The starting design was a 91-residue minibinder whose three helices lay against a bacterial PTS sugar transporter subunit IIB.

Target sequence: MVKVLAICGNGMGTSMMIKMKVKKFLSGKGIDASVNSGSLGDSTSMIPLNDIIMCSKHIAANLKVPAGKHLIALTNLLDEKEFGPKLLEIVNS

Starting binder sequence: SNVPYPEASPEDRARLERLFRRSEREQERLYRELLKLPEDDPEVERLAQKIFAADERFFDELKAEGLSVRLAASFIALQREIRRQIRRAAQ

Here is the predicted structure of the unmutated complex.
Amino acid sequence: MVKVLAICGNGMGTSMMIKMKVKKFLSGKGIDASVNSGSLGDSTSMIPLNDIIMCSKHIAANLKVPAGKHLIALTNLLDEKEFGPKLLEIVNS
Amino acid sequence: SNVPYPEASPEDRARLERLFRRSEREQERLYRELLKLPEDDPEVERLAQKIFAADERFFDELKAEGLSVRLAASFIALQREIRRQIRRAAQ
Repeated sequence: MVKVLAICGNGMGTSMMIKMKVKKFLSGKGIDASVNSGSLGDSTSMIPLNDIIMCSKHIAANLKVPAGKHLIALTNLLDEKEFGPKLLEIVNS
Repeated sequence: SNVPYPEASPEDRARLERLFRRSEREQERLYRELLKLPEDDPEVERLAQKIFAADERFFDELKAEGLSVRLAASFIALQREIRRQIRRAAQ
């Protein structure tokens, strides 16, 4: 099971939509995944619990992501056309 | 690791709080509208995009004010914990 974390600034409304979009995308590809979301302030405690970290470029520039984990920096977290290929590249590797 | 953020001046903290509260009010207004809609309503996506844009604007404004994203992360963590405690107490 792949554990995906989406980090946004506030972690409110977009967190729910990001979780739903990513879960639907991965499920549609037959990928068994857990999708979590959090604010920038939650990142230190949540990153260790996940395999793939998704966030905006602003946030990505300020994260410390341990070796062995994957960071996907996105212009638009809600855009499946952007996040989809990047997720598949990691999962199929 | 939880490395402490550098000390910030009272002016920097006040500017950060002002920017955060402005973004937070906009996002909460949009989120309340989003919650009134069925999950499959096309307007849900449009509102979600506006909320994301508000987050991005907050970070653009931080950069324009010369404020640290690391200081913002510390502040946001405190604000989220306060909201979580309020929600727990209300349950």

Binder helix 2 supplied most of the interface. Its Asp55 met the backbone of the target loop at Gly9 and Asn10, its Phe52 rested against target Ser56 and Thr75 to Leu77, and its Glu45 paired with target Lys21. Helix 1 approached target Gly13, while helix 3 covered target Leu40 and Gly41. All structures and effects on binding described here were computed, not measured. Each trial mutated the best design so far, called the incumbent.

## Trial 1: D55K/F59L

Binder Asp55 had hydrogen-bonded to the backbone of target Gly9 and Asn10, and binder Phe59 had touched target Gly9, Leu40, His58 and Ile59. Judged against the starting design, D55K/F59L conferred greatly diminished predicted binding and was dropped. The complex could not be placed reliably. Backbone NH groups suit a carboxylate better than a lysine, which may explain the loss, although removing the aromatic ring could also have contributed.

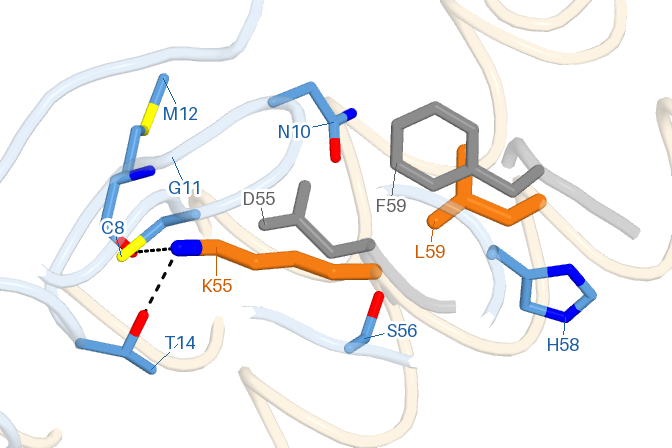
D55K/F59L near target Asn10, Gly11 and His58, with old side chains in gray, new ones in orange and target residues in blue. In every panel, a dashed line is a polar contact in that particular model; some don't hold up in repeat predictions, and the text doesn't count them.

## Trial 2: Y31F/R80E

In helix 1, Tyr31 had rested on target Gly13. In helix 3, Arg80 had touched target Ser39 and hydrogen-bonded to the backbone of target Asn10. With Y31F/R80E applied, predicted binding went up, and this became the incumbent. Phe31 added a contact with target Met16, whereas Glu80 lost the backbone bond and sat near the like charge of target Asp42. Elsewhere, binder Arg70 no longer crowded the positive target Lys64. These mixed changes did not clearly explain the gain.

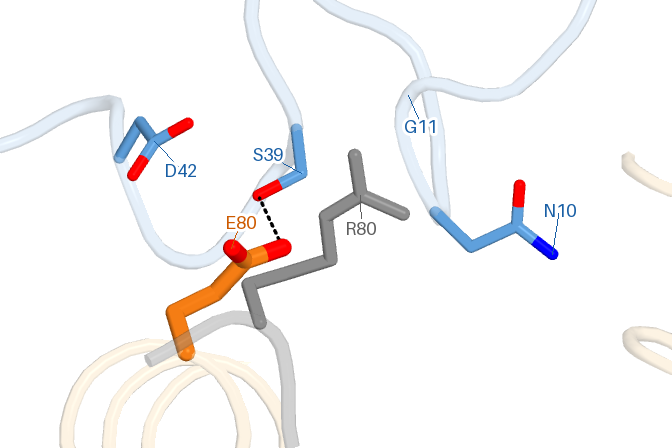
R80E beside target Asn10, Gly11, Ser39 and Asp42.

## Trial 3: E45Q/D60T

Toward opposite ends of helix 2, Glu45 had formed a salt bridge with target Lys21, and Asp60 a hydrogen bond with target His58. The E45Q/D60T variant was predicted to bind far less strongly and was set aside. Both neutral replacements only grazed their former partners. The acids may have secured the two ends of the helix, though their separate contributions were not resolved.

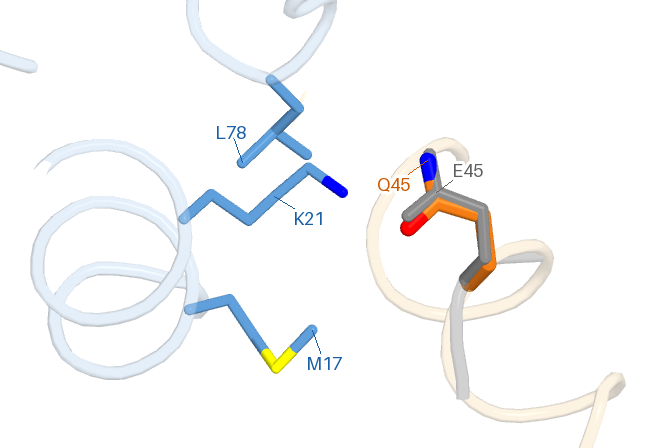
E45Q with target Met17, Lys21 and Leu78.

## Trial 4: F20V/F31L

Both mutations fell in helix 1, where Phe20 had brushed target Asn10 and Phe31 had covered target Gly13 and Met16. Relative to the incumbent, F20V/F31L diminished predicted binding and was not kept. Leu31 retained the same partners and Val20 made a backbone hydrogen bond to target Asn10, but binder Glu56 lost its bond to target Ser56. Smaller side chains may have shifted the binder's seating, at a cost that new hydrogen bonds from helix 1 did not repay.

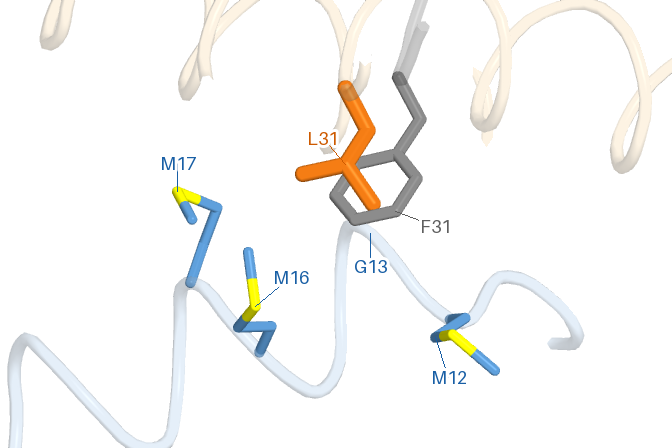
F31L next to target Met12, Gly13, Met16 and Met17.

## Trial 5: Q27A/L34Y/F52N

Binder Gln27 had contacted target Asn10, Leu34 had met target Met17, and Phe52 had nestled among target Thr14, Ser56, Asn76 and Leu77. When Q27A/L34Y/F52N was introduced, computed binding went down, so the incumbent stayed. Tyr34 additionally reached target Met20, but Ala27 made only faint contact and Asn52 kept just target Asn76. A small polar amide probably filled the ring's space poorly, although the other mutations could have shared the blame.

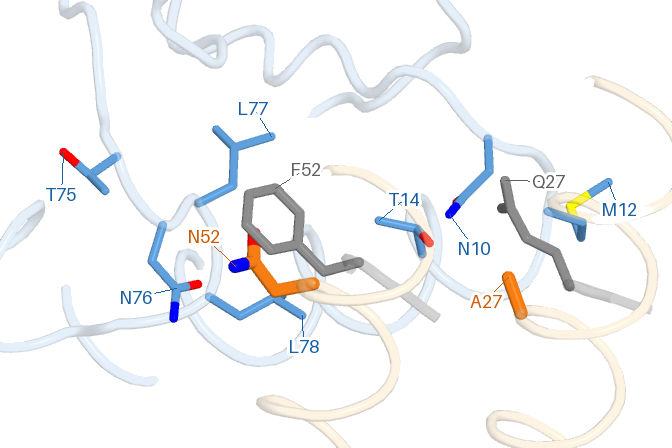
F52N and Q27A with target Asn10, Thr14, Asn76 and Leu77.

## Trial 6: I51G/V69L

Ile51 in helix 2 had lightly touched target Gly13 and Thr14, and Val69 in helix 3 had leaned on target Asn62. The I51G/V69L variant was predicted to bind more strongly and became the incumbent. Leu69 also reached target Leu40, while Gly51 scarcely met the target. Nearby, binder Ala48 gained a backbone hydrogen bond to target Thr14, and helix 1 picked up target Gly11 and Met12. Removing the branched isoleucine may have let the helices settle closer, but that mutation was not tested alone.

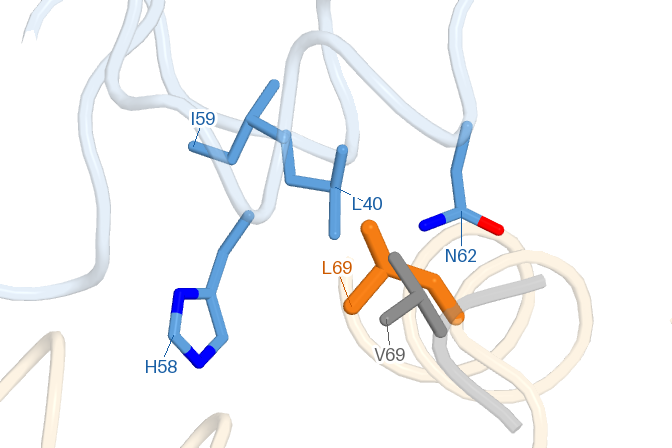
V69L among target Leu40, His58, Ile59 and Asn62.

## Trial 7: E7Q/E28R/Q79E

Binder Glu7 in a loop, Glu28 in helix 1 and Gln79 in helix 3 had no persistent target contacts. Judged against the incumbent, E7Q/E28R/Q79E conferred improved predicted binding, and all three were carried forward. The new residues also stayed clear of the target, so contacts did not explain the result. Altered overall charge or helix stability was a possible cause.

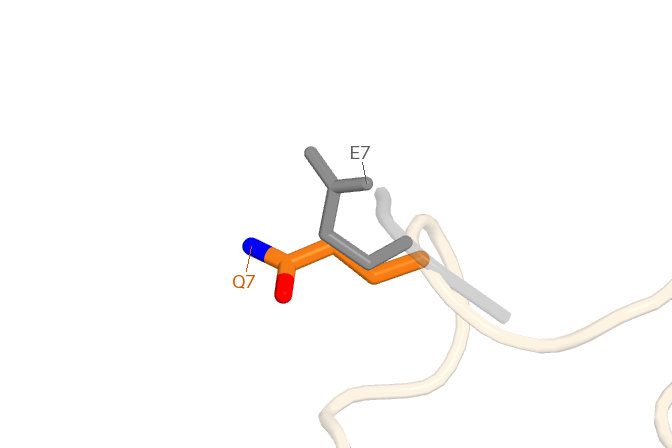
E7Q in its binder loop, with no target residue near enough to be drawn.

## Trial 8: F52Y/A72E

Binder Phe52 had been surrounded by target Thr14, Ser56 and Thr75 to Leu77, while Ala72 had just reached target Leu40. With F52Y/A72E applied, predicted binding fell sharply, and the pair was rejected. No dependable arrangement of the complex emerged. The added hydroxyl may have lacked room, or the new charge may have been unwelcome beside a hydrophobic leucine.

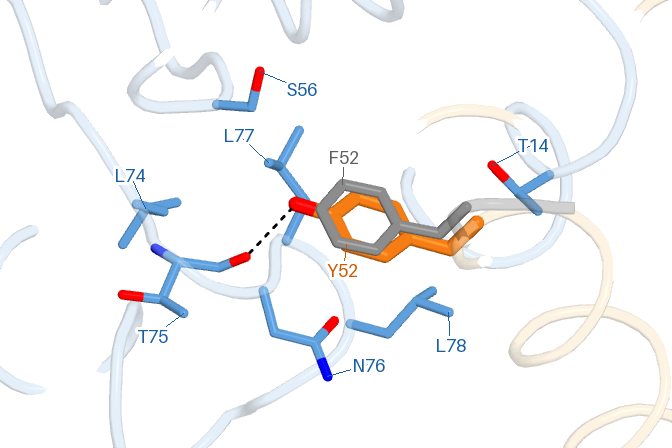
F52Y amid target Thr14, Ser56, Thr75, Asn76 and Leu77.

## Trial 9: L34A/A48R

Binder Leu34 had lain against target Gly13, and Ala48 had touched target Met17 while making its backbone bond to target Thr14. The L34A/A48R variant was expected to bind much less strongly and was discarded. Ala34 lost steady contact, and Arg48 kept target Met17 but not the backbone bond. Binder Gln27 and Phe31 also lost contacts, suggesting that a bulky arginine, the missing leucine or both had loosened helix 1 from the target.

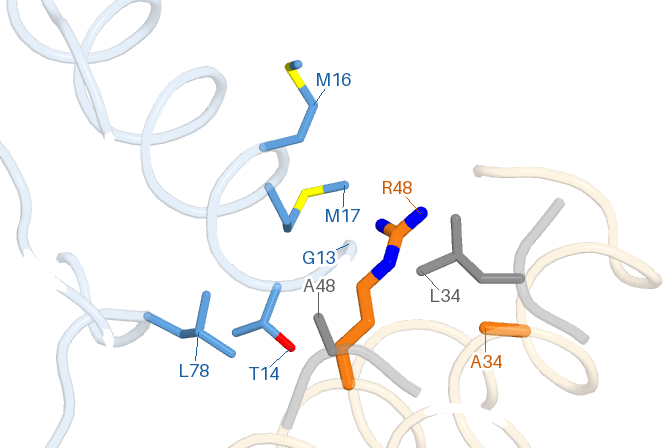
L34A/A48R near target Gly13, Thr14 and Met17.

## Trial 10: D55F/A73L/E80R

Binder Asp55 had hydrogen-bonded to the backbone of target Asn10 and Gly11, Ala73 had touched target Leu40, and Glu80 had bonded to target Ser39. Compared with the incumbent, D55F/A73L/E80R greatly diminished modelled binding and was dropped. Arg80 gained a salt bridge with target Asp42 and Leu73 reached target Asn62, but Phe55 merely rested on target Gly9. Losing the aspartate's hydrogen bonds plausibly outweighed these additions, though the mutations were not separated.

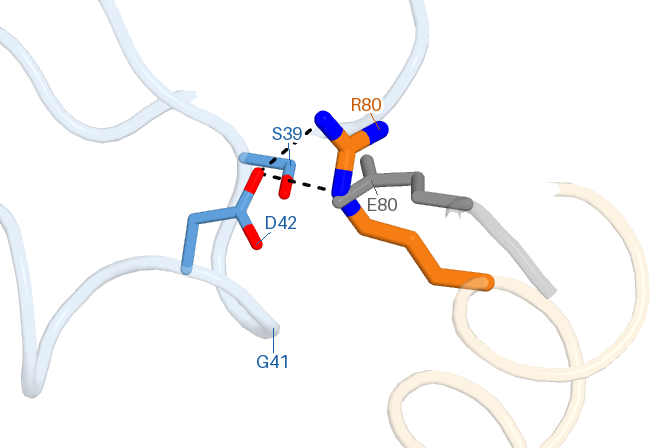
E80R beside target Ser39, Gly41 and Asp42.

## Trial 11: Q49N/F52M

Binder Gln49 had hydrogen-bonded to target Asn76 and touched target Leu78, next to where Phe52 lay between target Thr14, Ser56 and Thr75 to Leu77. Once Q49N/F52M was applied, predicted binding dropped steeply, leaving the incumbent in place. The shorter Asn49 lost the hydrogen bond. Met52 gained target Leu78 but gave up target Ser56 and Thr75. Reach and shape probably mattered here, since preserving polarity and hydrophobicity was not enough.

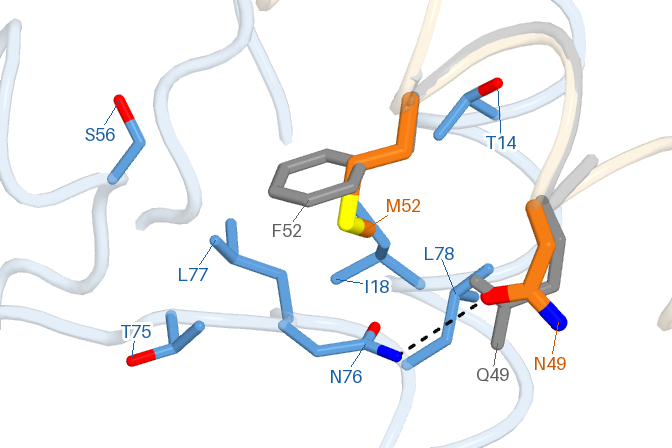
Q49N/F52M with target Thr14, Ser56 and Thr75 to Leu78.

## Trial 12: L69V/A77S

In helix 3, Leu69 had contacted target Leu40, Ile59 and Asn62, and Ala77 had faced target Gly41. The L69V/A77S variant was predicted to bind about as strongly as the incumbent, which was retained. Val69 lost target Ile59 but kept its other partners, and Ser77 still met target Gly41. This edge of the interface appeared to tolerate modest changes in size.

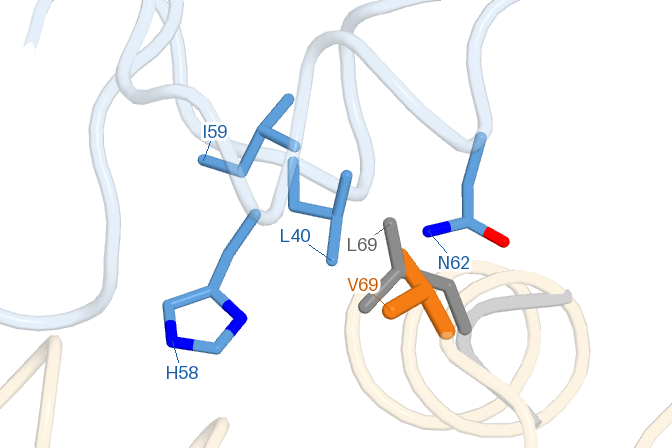
L69V near target Leu40, His58, Ile59 and Asn62.

## Trial 13: F31Y/L69V

These mutations restored two starting residues. Binder Phe31 had covered target Met12, Gly13 and Met16, and Leu69 had touched target Leu40, Ile59 and Asn62. Judged against the incumbent, F31Y/L69V conferred essentially no change in predicted binding and was not adopted. Tyr31 lost target Met16 and Val69 lost target Ile59, so neither contact seemed essential. This cautioned against crediting the earlier gains to Y31F or V69L simply because they had added contacts.

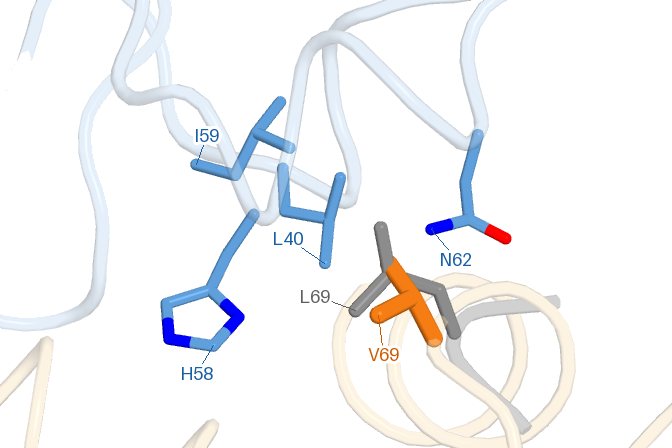
L69V alongside target Leu40, His58, Ile59 and Asn62.

## Trial 14: F31Q/L34H/E80H

Binder Phe31 and Leu34 had together covered target Met12, Gly13 and Met16, while Glu80 had hydrogen-bonded to target Ser39. With F31Q/L34H/E80H, computed binding went down, and the set was rejected. Gln31 kept only target Met12, His34 skimmed target Gly13, and His80 bonded to target Asp42 instead. Polar side chains probably made a poorer cover for the methionine-rich target helix, though an effect of His80 could not be excluded.

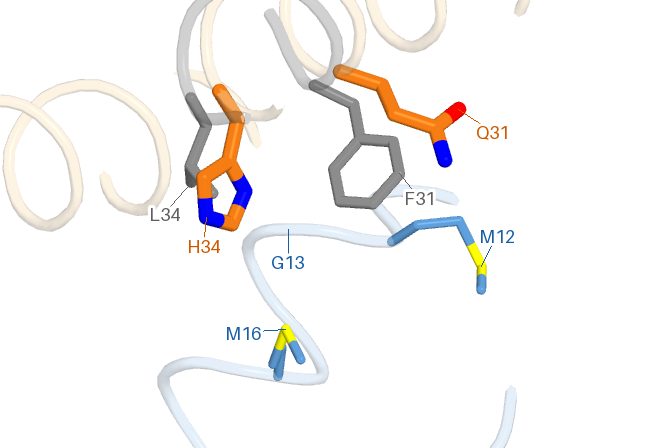
F31Q/L34H facing target Met12, Gly13 and Met16.

## Trial 15: A48W/L69R/A72M

Binder Ala48 had sat against target Thr14 and Met17, Leu69 against target Leu40, Ile59 and Asn62, and Ala72 at the fringe of target Leu40. The A48W/L69R/A72M variant was predicted to bind far less strongly and was dropped. Its placement was too uncertain to assign contacts. All three replacements were larger, so crowding was a plausible cause, perhaps compounded by putting a charge against hydrophobic residues.

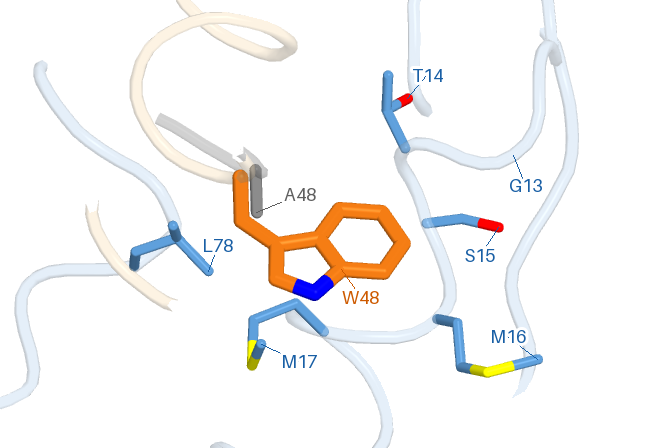
A48W near target Gly13, Thr14, Met17 and Leu78.

## Trial 16: Q27L/D55E

Binder Gln27 had rested on target Asn10 and Gly11, whose backbone also hydrogen-bonded to binder Asp55. Against the incumbent, Q27L/D55E conferred much weaker predicted binding and was not kept. Leu27 moved to target Met12. Glu55 still bonded to target Asn10 but traded target Gly11 for Thr14, and binder Ala48 lost its backbone bond. The longer acid may have misaligned the interface despite keeping its charge, with Leu27 possibly adding to the shift.

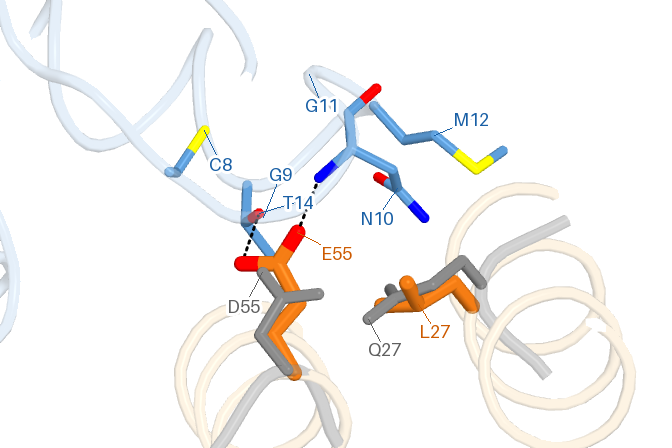
Q27L/D55E around target Gly9, Asn10, Gly11, Met12 and Thr14.

## Trial 17: F20L/A77S

Binder Phe20 had pressed against target Asn10, and Ala77 against target Gly41. When F20L/A77S was applied, predicted binding went down, and the incumbent stood. Ser77 kept its contact, but Leu20 hardly reached target Asn10. Because A77S had been tolerated alongside L69V, loss of the aromatic ring was the likelier cause.

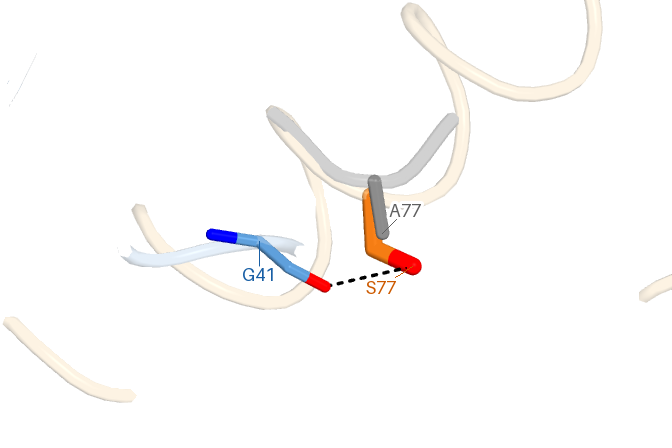
A77S opposite target Gly41.

## What the predictions favored

The best design came from trial 7 and carried E7Q/E28R/Y31F/I51G/V69L/Q79E/R80E. It had a confidently modelled interface and was predicted to bind far better than the start.

Final binder sequence: SNVPYPQASPEDRARLERLFRRSEREQRRLFRELLKLPEDDPEVERLAQKGFAADERFFDELKAEGLSLRLAASFIALEEEIRRQIRRAAQ

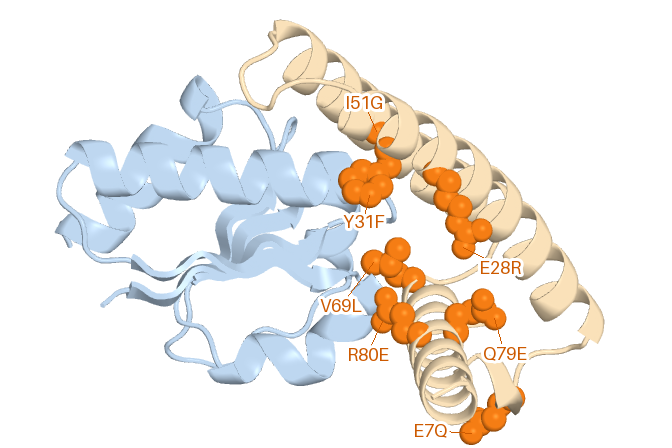
The final complex, with the target in pale blue, the binder in pale orange and side chains that differ from the start as orange spheres.

Since mutations came in groups, preferences at single positions remained inferences. Above all, the predictions favored a closely fitted binder helix 2, with a short carboxylate at 55 for the backbone of target Asn10 and Gly11, and phenylalanine at 52 against target Thr14, Ser56 and Thr75 to Leu77. Around these, they favored small residues at 48 and 51, glutamine at 49 for target Asn76, phenylalanine at 59, and acids at 45 and 60 for target Lys21 and His58.

On binder helix 1, they favored aromatic rings at 20 and 31, glutamine at 27 and leucine at 34. Helix 3 was more forgiving, accepting leucine or valine at 69, alanine or serine at 77, and even glutamate at 80 near target Asp42. The changes to avoid were replacing binder Asp55 or Phe52, even with close relatives, adding bulk at 48, neutralizing the acids at 45 and 60 together, and setting polar side chains in place of the hydrophobic cover on the target's methionine-rich helix.